The target is a DNA-binding MarR family transcriptional regulator from Burkholderiaceae.

Target sequence: MIKTMEKRRTPLAKQAGSTKTGAPPSRVSYVVGQLDRLLKRSLIDVLGEFGLTLPQFTALSVISASGAMTNAKLAERSFITPQSANEVVKTMEANGWVGRVGHPTHGRLIHLFLTDEGRRVLRECDSAIDALEASMLDGVTEIPVDTLRKVLQRCVSNLRG

Starting minibinder: NLSEEEKEEIVEELFDLMAPNLHFFGEKIDKYEDSDPEKAQKYRDQENEMMEIFSKLIDAIFQ

A model of the two together, with the target as the first chain:
Amino acid sequence: MIKTMEKRRTPLAKQAGSTKTGAPPSRVSYVVGQLDRLLKRSLIDVLGEFGLTLPQFTALSVISASGAMTNAKLAERSFITPQSANEVVKTMEANGWVGRVGHPTHGRLIHLFLTDEGRRVLRECDSAIDALEASMLDGVTEIPVDTLRKVLQRCVSNLRG
Amino acid sequence: NLSEEEKEEIVEELFDLMAPNLHFFGEKIDKYEDSDPEKAQKYRDQENEMMEIFSKLIDAIFQ
């Protein structure tokens, strides 16, 4: 028989028949929070090898999926302010990843698109991120990956409203 | 006469129509840039011509 300190915190030590409990199982939300922090750290490290920040990668991905978009639409789809989107775009343009097309006197209509270099950088980052995701999912056999994705998507939907 | 908002909506629709062509050119350029740089450049030139046409259409909308 094992006990805990606050009585509920630990156990176990014995690996007899049925599984023993020490501490109660963590809440799903705590595990999601741990995973989020570790994944963000790993993403930042991976992207840094290509000279990108996470906001820059998000912006490249969003622009690539649309083909072209305004700064206002980019901010909306990236869940950042128009000013933050403008700063991200300014840096990406200076790096040669993003180009502009539009009307010289109607700045709101300028659309952003990826250059050849922007597409190349995004493709390389996507490959590295796919490898990271594969590593994160290594040994996950309890449910299909698609089922895991659907469950997580439903949780997101429940909290968004 | 169209309002400024209606003109902006038309421009967004034009870019929505352009998006598949941007994907097409991007794919062709990426496919050939190492193996056939002249062919990749031909697709870049075509993409640039398309972007110039769209710029002229946008200018016409705001005349």

All structures and effects on binding described here come from computer prediction, not from experiment.

Gly26→Asp, in the binder's first helix, is predicted to impair binding. The glycine only grazes the target's Arg119. Although an aspartate could in principle pair with that arginine, the mutant has no reliable modelled placement, so the cause is unclear. The starting design remains the incumbent.

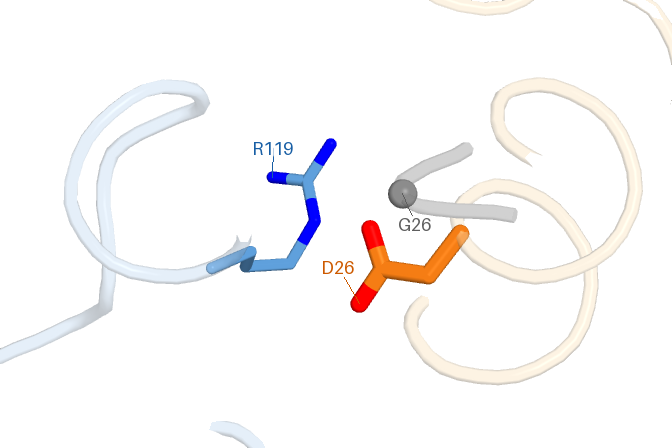
Gly26→Asp beside target Arg119, with the old side chain gray, the new one orange and target residues blue. Here and below, any dashes link polar atoms that lie close in one sampled model; some don't hold up in repeat predictions, and the text doesn't count them.

His23→Tyr, also in the first helix, is predicted to diminish binding. The histidine lightly brushes the target from Ser64 to Gly67. A larger ring may be awkward to fit here in this design, but the modelled complex is too uncertain to tell.

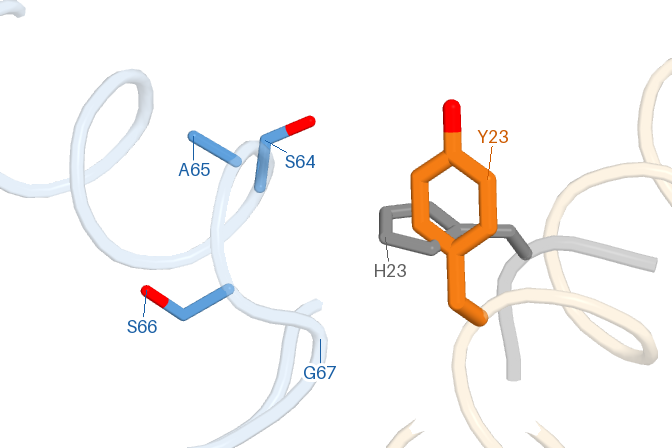
His23→Tyr with target Ser64, Ala65, Ser66 and Gly67.

Glu8→Asn is predicted to be damaging. This first-helix glutamate forms a salt bridge with target Arg108 and rests against Leu109. Asparagine is shorter and uncharged, which plausibly explains why the mutant no longer docks convincingly.

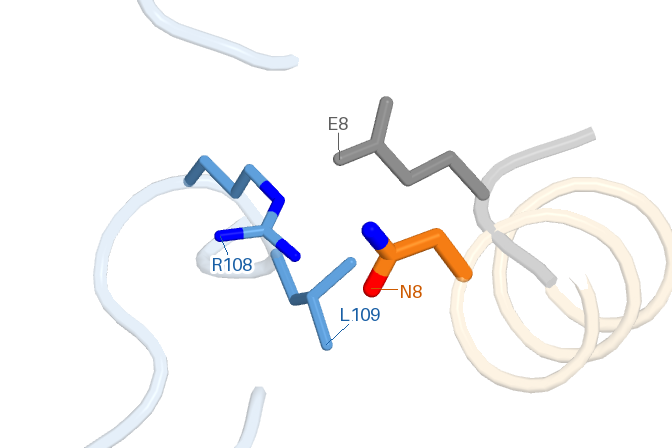
Glu8→Asn with target Arg108 and Leu109.

In the second helix, Ser55→Gln is predicted to improve binding. Serine scarcely reaches the target's Val101 and Gly102, whereas the longer glutamine hydrogen-bonds to the backbone of Gly102, a loop residue with no side chain to obstruct it. Elsewhere, binder His23 gains a hydrogen bond to the backbone of target Ser64, while binder Asp30 stops packing against Arg123. The mutant becomes the incumbent.

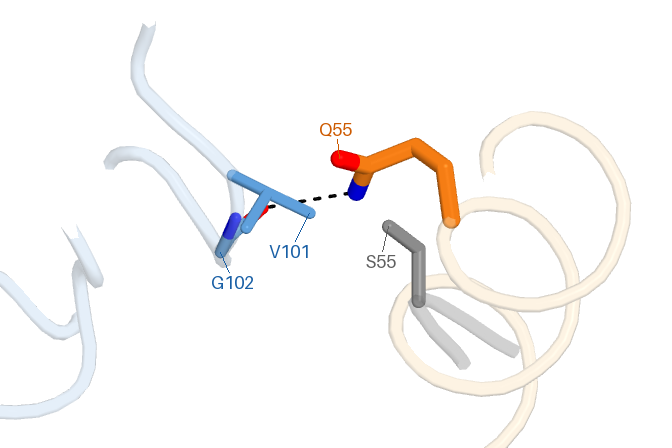
Ser55→Gln with target Val101 and Gly102.

Phe62→Glu is predicted to impair binding severely. Near the end of the second helix, the phenylalanine lies against the target's His103, His106 and Leu109. A charged carboxylate is probably a poor substitute for a nonpolar ring on this patch, and no dependable binding arrangement emerges.

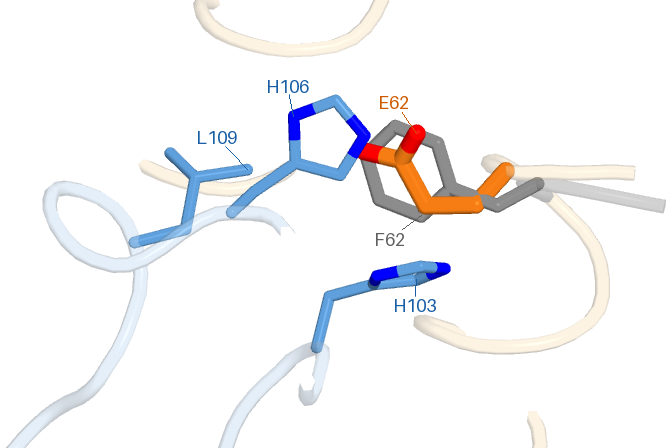
Phe62→Glu with target His103, His106 and Leu109.

The second-helix mutation Arg44→Val is predicted to diminish binding. Arginine both leans on target Asp116 and forms a salt bridge with it. Valine has neither the reach nor the charge for that role, a likely reason the mutant's placement becomes uncertain.

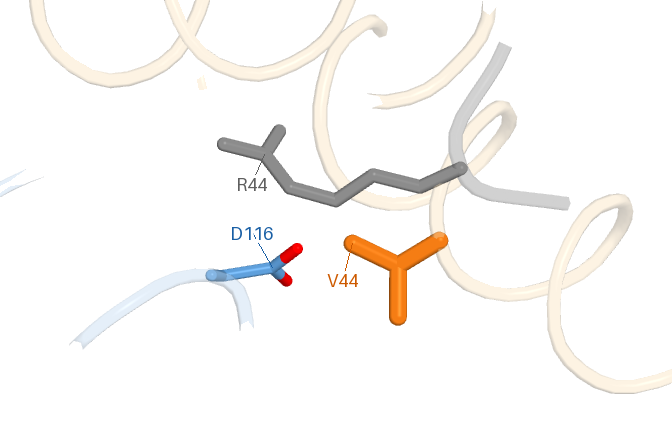
Arg44→Val with target Asp116.

One helical turn along, Glu47→Lys is predicted to boost binding greatly. The glutamate holds a negative charge close to the target's equally negative Asp116, and lysine makes a salt bridge there instead. Turning repulsion into attraction probably accounts for the size of the gain. This mutant takes over as the incumbent, carrying Gln55 and Lys47.

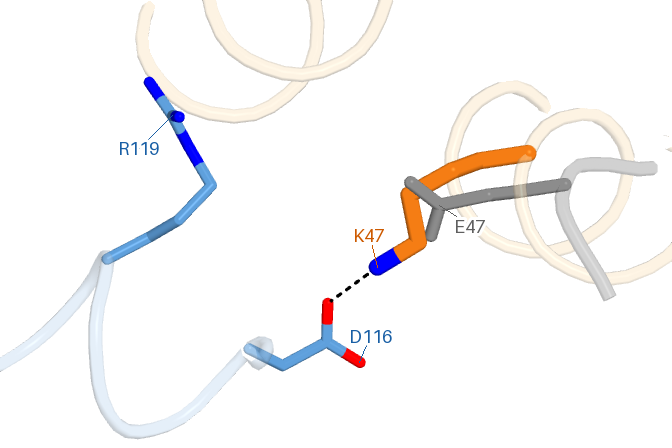
Glu47→Lys with target Asp116 and Arg119.

Phe62→Tyr is predicted to be highly damaging. Tyrosine still lies against target His103, His106 and Leu109, so the local contacts do not explain the drop. The added hydroxyl may shift the binder: its Arg44 and Lys47 now approach the positive target Arg119, and its Glu8 loses contact with His106, although its Ile58 gains contact with His103.

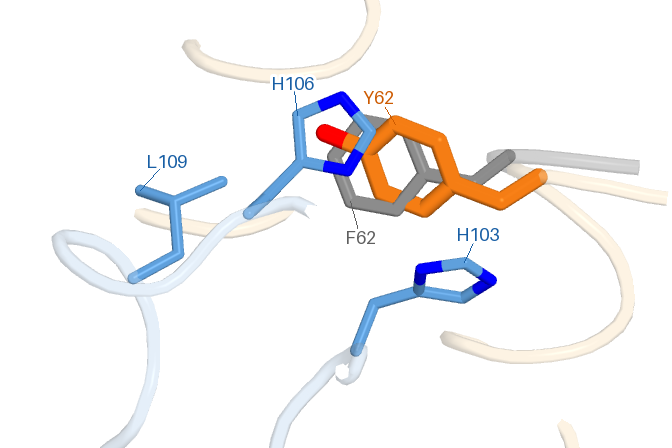
Phe62→Tyr with target His103, His106 and Leu109.

Together, Lys47→Tyr, Asp59→Ile and Phe62→His are predicted to diminish binding sharply, and the complex cannot be modelled with confidence. The mutant gives up the lysine that pairs with target Asp116, replaces an aspartate at the fringe of Gly102 and His103, and puts a more polar ring at position 62. Their separate effects cannot be untangled.

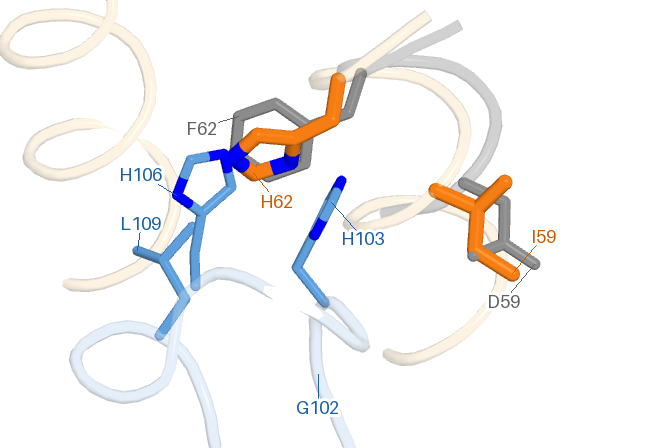
Phe62→His and Asp59→Ile with target Gly102, His103, His106 and Leu109.

Asp59→Glu is predicted to impair binding. This second-helix aspartate just skims target Gly102 and His103, and the longer glutamate finds no lasting partner. Binder Ile58 gains contact with His103, but Lys47 comes near the target's Arg119, a pairing of like charges that may contribute to the loss.

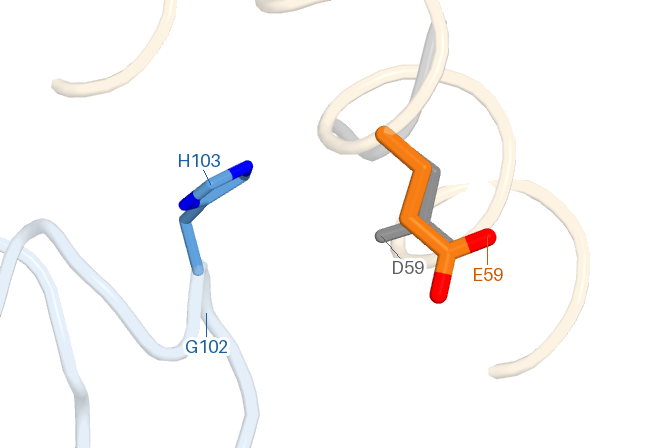
Asp59→Glu with target Gly102 and His103.

Near the start of the first helix, Glu4→Asp is predicted to be damaging. Glutamate hydrogen-bonds to His106 in a target loop, while aspartate keeps no stable contact. The charge is the same, so the shorter side chain probably just falls short.

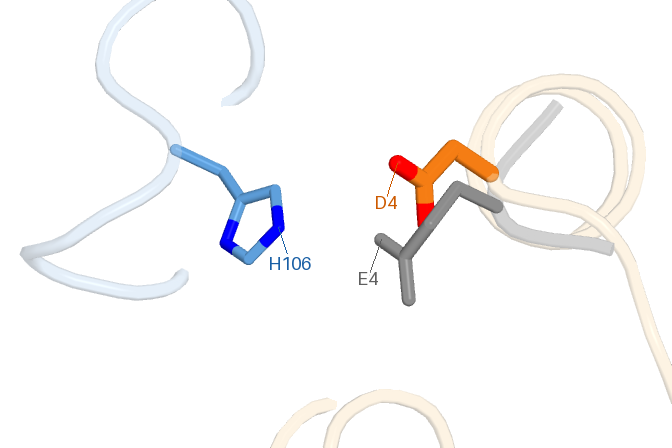
Glu4→Asp with target His106.

The combination of Glu27→Gln, Glu33→Val and Glu49→Ala is predicted to be advantageous. In the first helix, Val33 settles against target Arg123, which the glutamate hardly reached, perhaps using the nonpolar stem of the arginine. Position 27 still only brushes Arg119, and position 49, in the second helix, has no persistent target contact either way. Valine makes the visible difference, but the binder also sheds negative charge, and no single mutation can be credited. All three enter the incumbent.

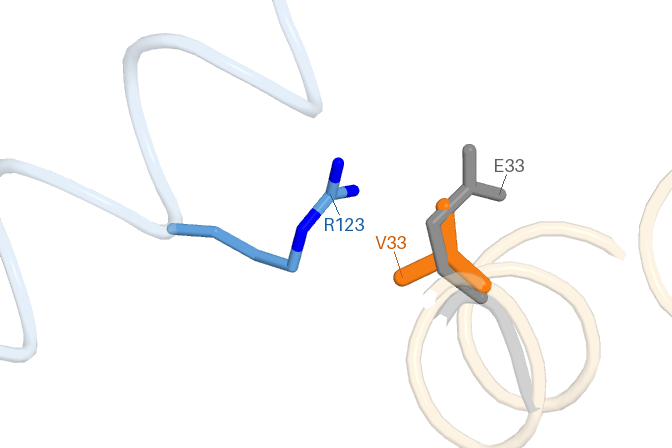
Glu33→Val with target Arg123.

Lys47→His is predicted to impair binding heavily. The histidine rests against target Phe113 but makes no salt bridge with Asp116, as might be expected of a shorter, mostly neutral side chain. The rest of the interface shifts too: binder Glu12 loses its salt bridge with Arg108, Met18 leaves Val101 and Ala19 leaves Ala68. New packing of binder Ile29 against Arg119 and Gln55 against Val101 apparently cannot compensate.

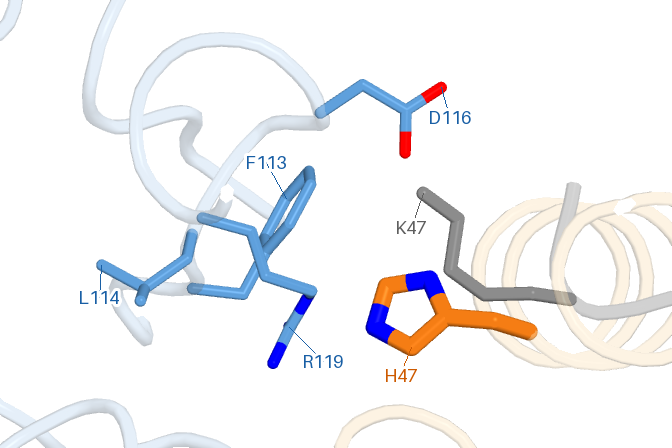
Lys47→His with target Phe113, Leu114, Asp116 and Arg119.

Phe15→Leu, in the first helix, is predicted to be tolerated, with little net change. Leucine preserves contact with the target's strand residues Val101 and His111 and adds Leu109, suggesting that an aromatic ring is not essential here. Binder Glu4, Glu8 and Phe62 all lose contact with His106, however, which may offset any benefit. The incumbent keeps Phe15.

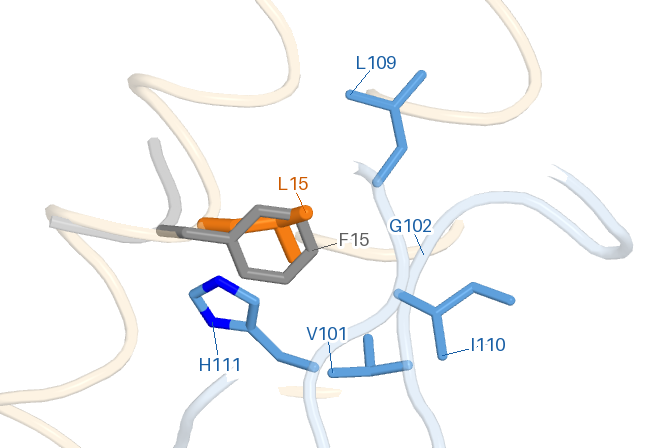
Phe15→Leu with target Val101, Leu109, His111 and their neighbours.

His23→Tyr, now made in the current incumbent, is predicted to leave binding essentially unchanged. Here the histidine hydrogen-bonds to the backbone of target Ser64 and Ala65 and sits against Ala65. Tyrosine retains only the packing, and binder Arg44 loses its salt bridge with Asp116. The contacts do not show why this costs so little, but the contrast with the starting design suggests that a mutation's effect depends on its background. His23 stays.

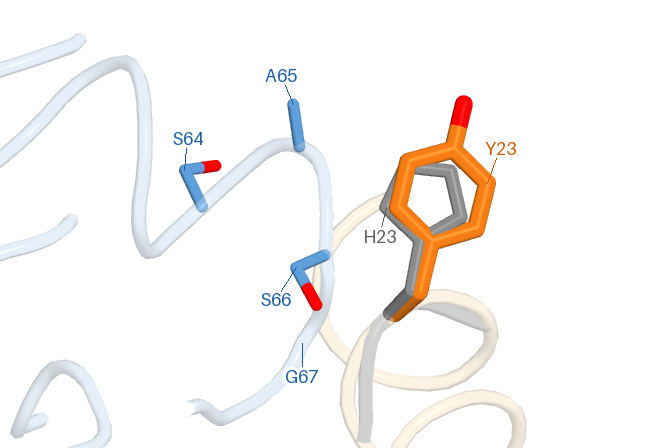
His23→Tyr with target residues Ser64 to Gly67.

His23→Glu, Asp30→Glu and Phe62→Glu in combination are predicted to be severely damaging, leaving no trustworthy model of the complex. They replace the histidine that bonds to the target backbone, lengthen the aspartate that pairs with target Arg119 and Arg123, and remove the ring against His103, His106 and Leu109. Phe62→Glu alone was very costly in an earlier incumbent and might suffice here, so little can be concluded about the other two.

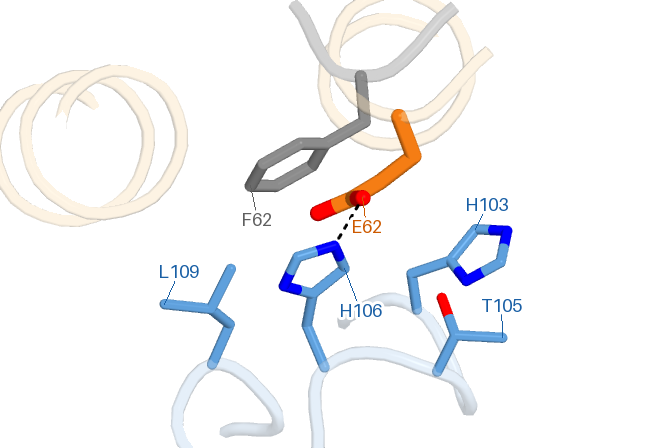
Phe62→Glu with target His103, Thr105, His106 and Leu109.

Glu13→Ala is predicted to be tolerated, making no appreciable difference. Neither side chain engages the target consistently from this first-helix position, so there is presumably little to gain or lose. The incumbent retains Glu13.

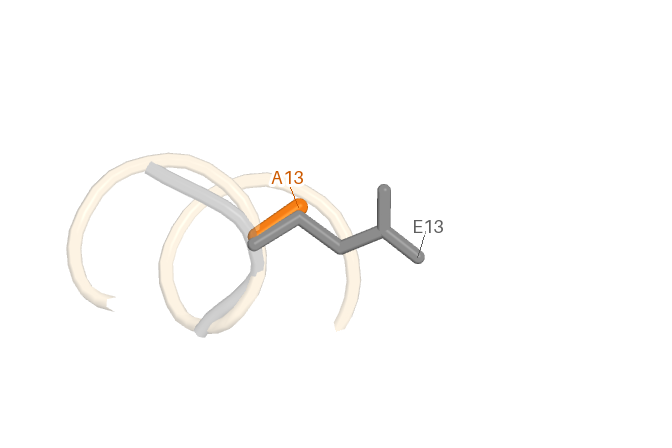
Glu13→Ala, with no target residue close enough to be drawn.

Lys47→Ala, Met51→Thr and Gln55→Leu, all in the second helix, are together predicted to diminish binding greatly. Alanine abandons the salt bridge with target Asp116. Threonine only grazes Val101, whereas methionine lay against both Val101 and Phe113. Leucine nestles against Val101 and Gly102, but its side chain cannot form glutamine's hydrogen bond. Binder Met18, Leu22 and Val33 also lose packing, while Asp30 and Ile58 gain some. Any of the three mutations could contribute, and the incumbent stands.

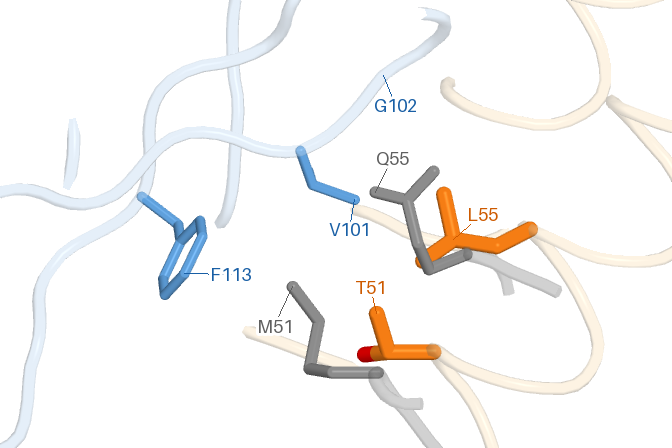
Gln55→Leu and Met51→Thr with target Val101, Gly102 and Phe113.

The best design overall carries Glu27→Gln, Glu33→Val, Glu47→Lys, Glu49→Ala and Ser55→Gln. It is predicted to bind far better than the starting design, through a confidently modelled interface.

Final minibinder: NLSEEEKEEIVEELFDLMAPNLHFFGQKIDKYVDSDPEKAQKYRDQKNAMMEIFQKLIDAIFQ

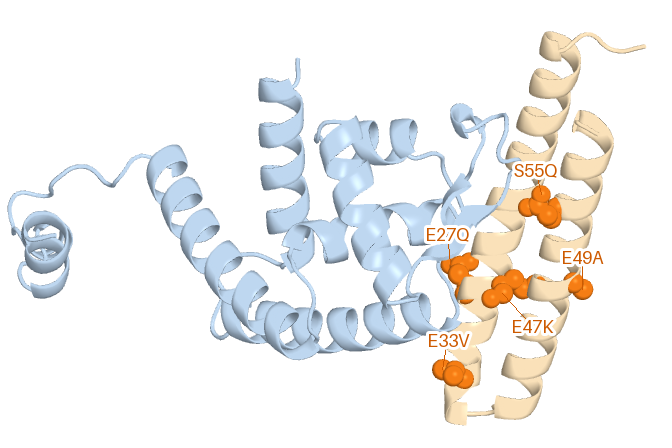
The final complex, with the target pale blue, the binder pale orange and side chains that differ from the start shown as orange spheres.

Against this target, the predictions favor charges matched to each local patch. Target Asp116 calls for long, positive side chains at binder positions 44 and 47, with lysine at 47 giving the clearest gain. The target's arginines are met by acids: Glu8 and Glu12 at Arg108, and Asp30 at Arg119 and Arg123, although of these only Glu8 was changed on its own.

The predictions also favor phenylalanine at binder position 62, against target His103, His106 and Leu109, and either phenylalanine or leucine at 15, against Val101 and His111. Binder Met18, Leu22 and Met51 cover Val101 and Phe113, and Val33 lies against Arg123, though their individual worth is untested. Polar side chains need enough reach, as with binder Gln55 to the backbone of Gly102 and Glu4 to His106. Binder His23 bonds to the backbone of Ser64 and Ala65, but appears replaceable by tyrosine in the improved design.

The changes to avoid, by these predictions, are a lost positive charge beside target Asp116, a polar group at binder position 62 (even tyrosine's hydroxyl), shorter side chains at 4 and 8, aspartate at 26 and glutamate at 59.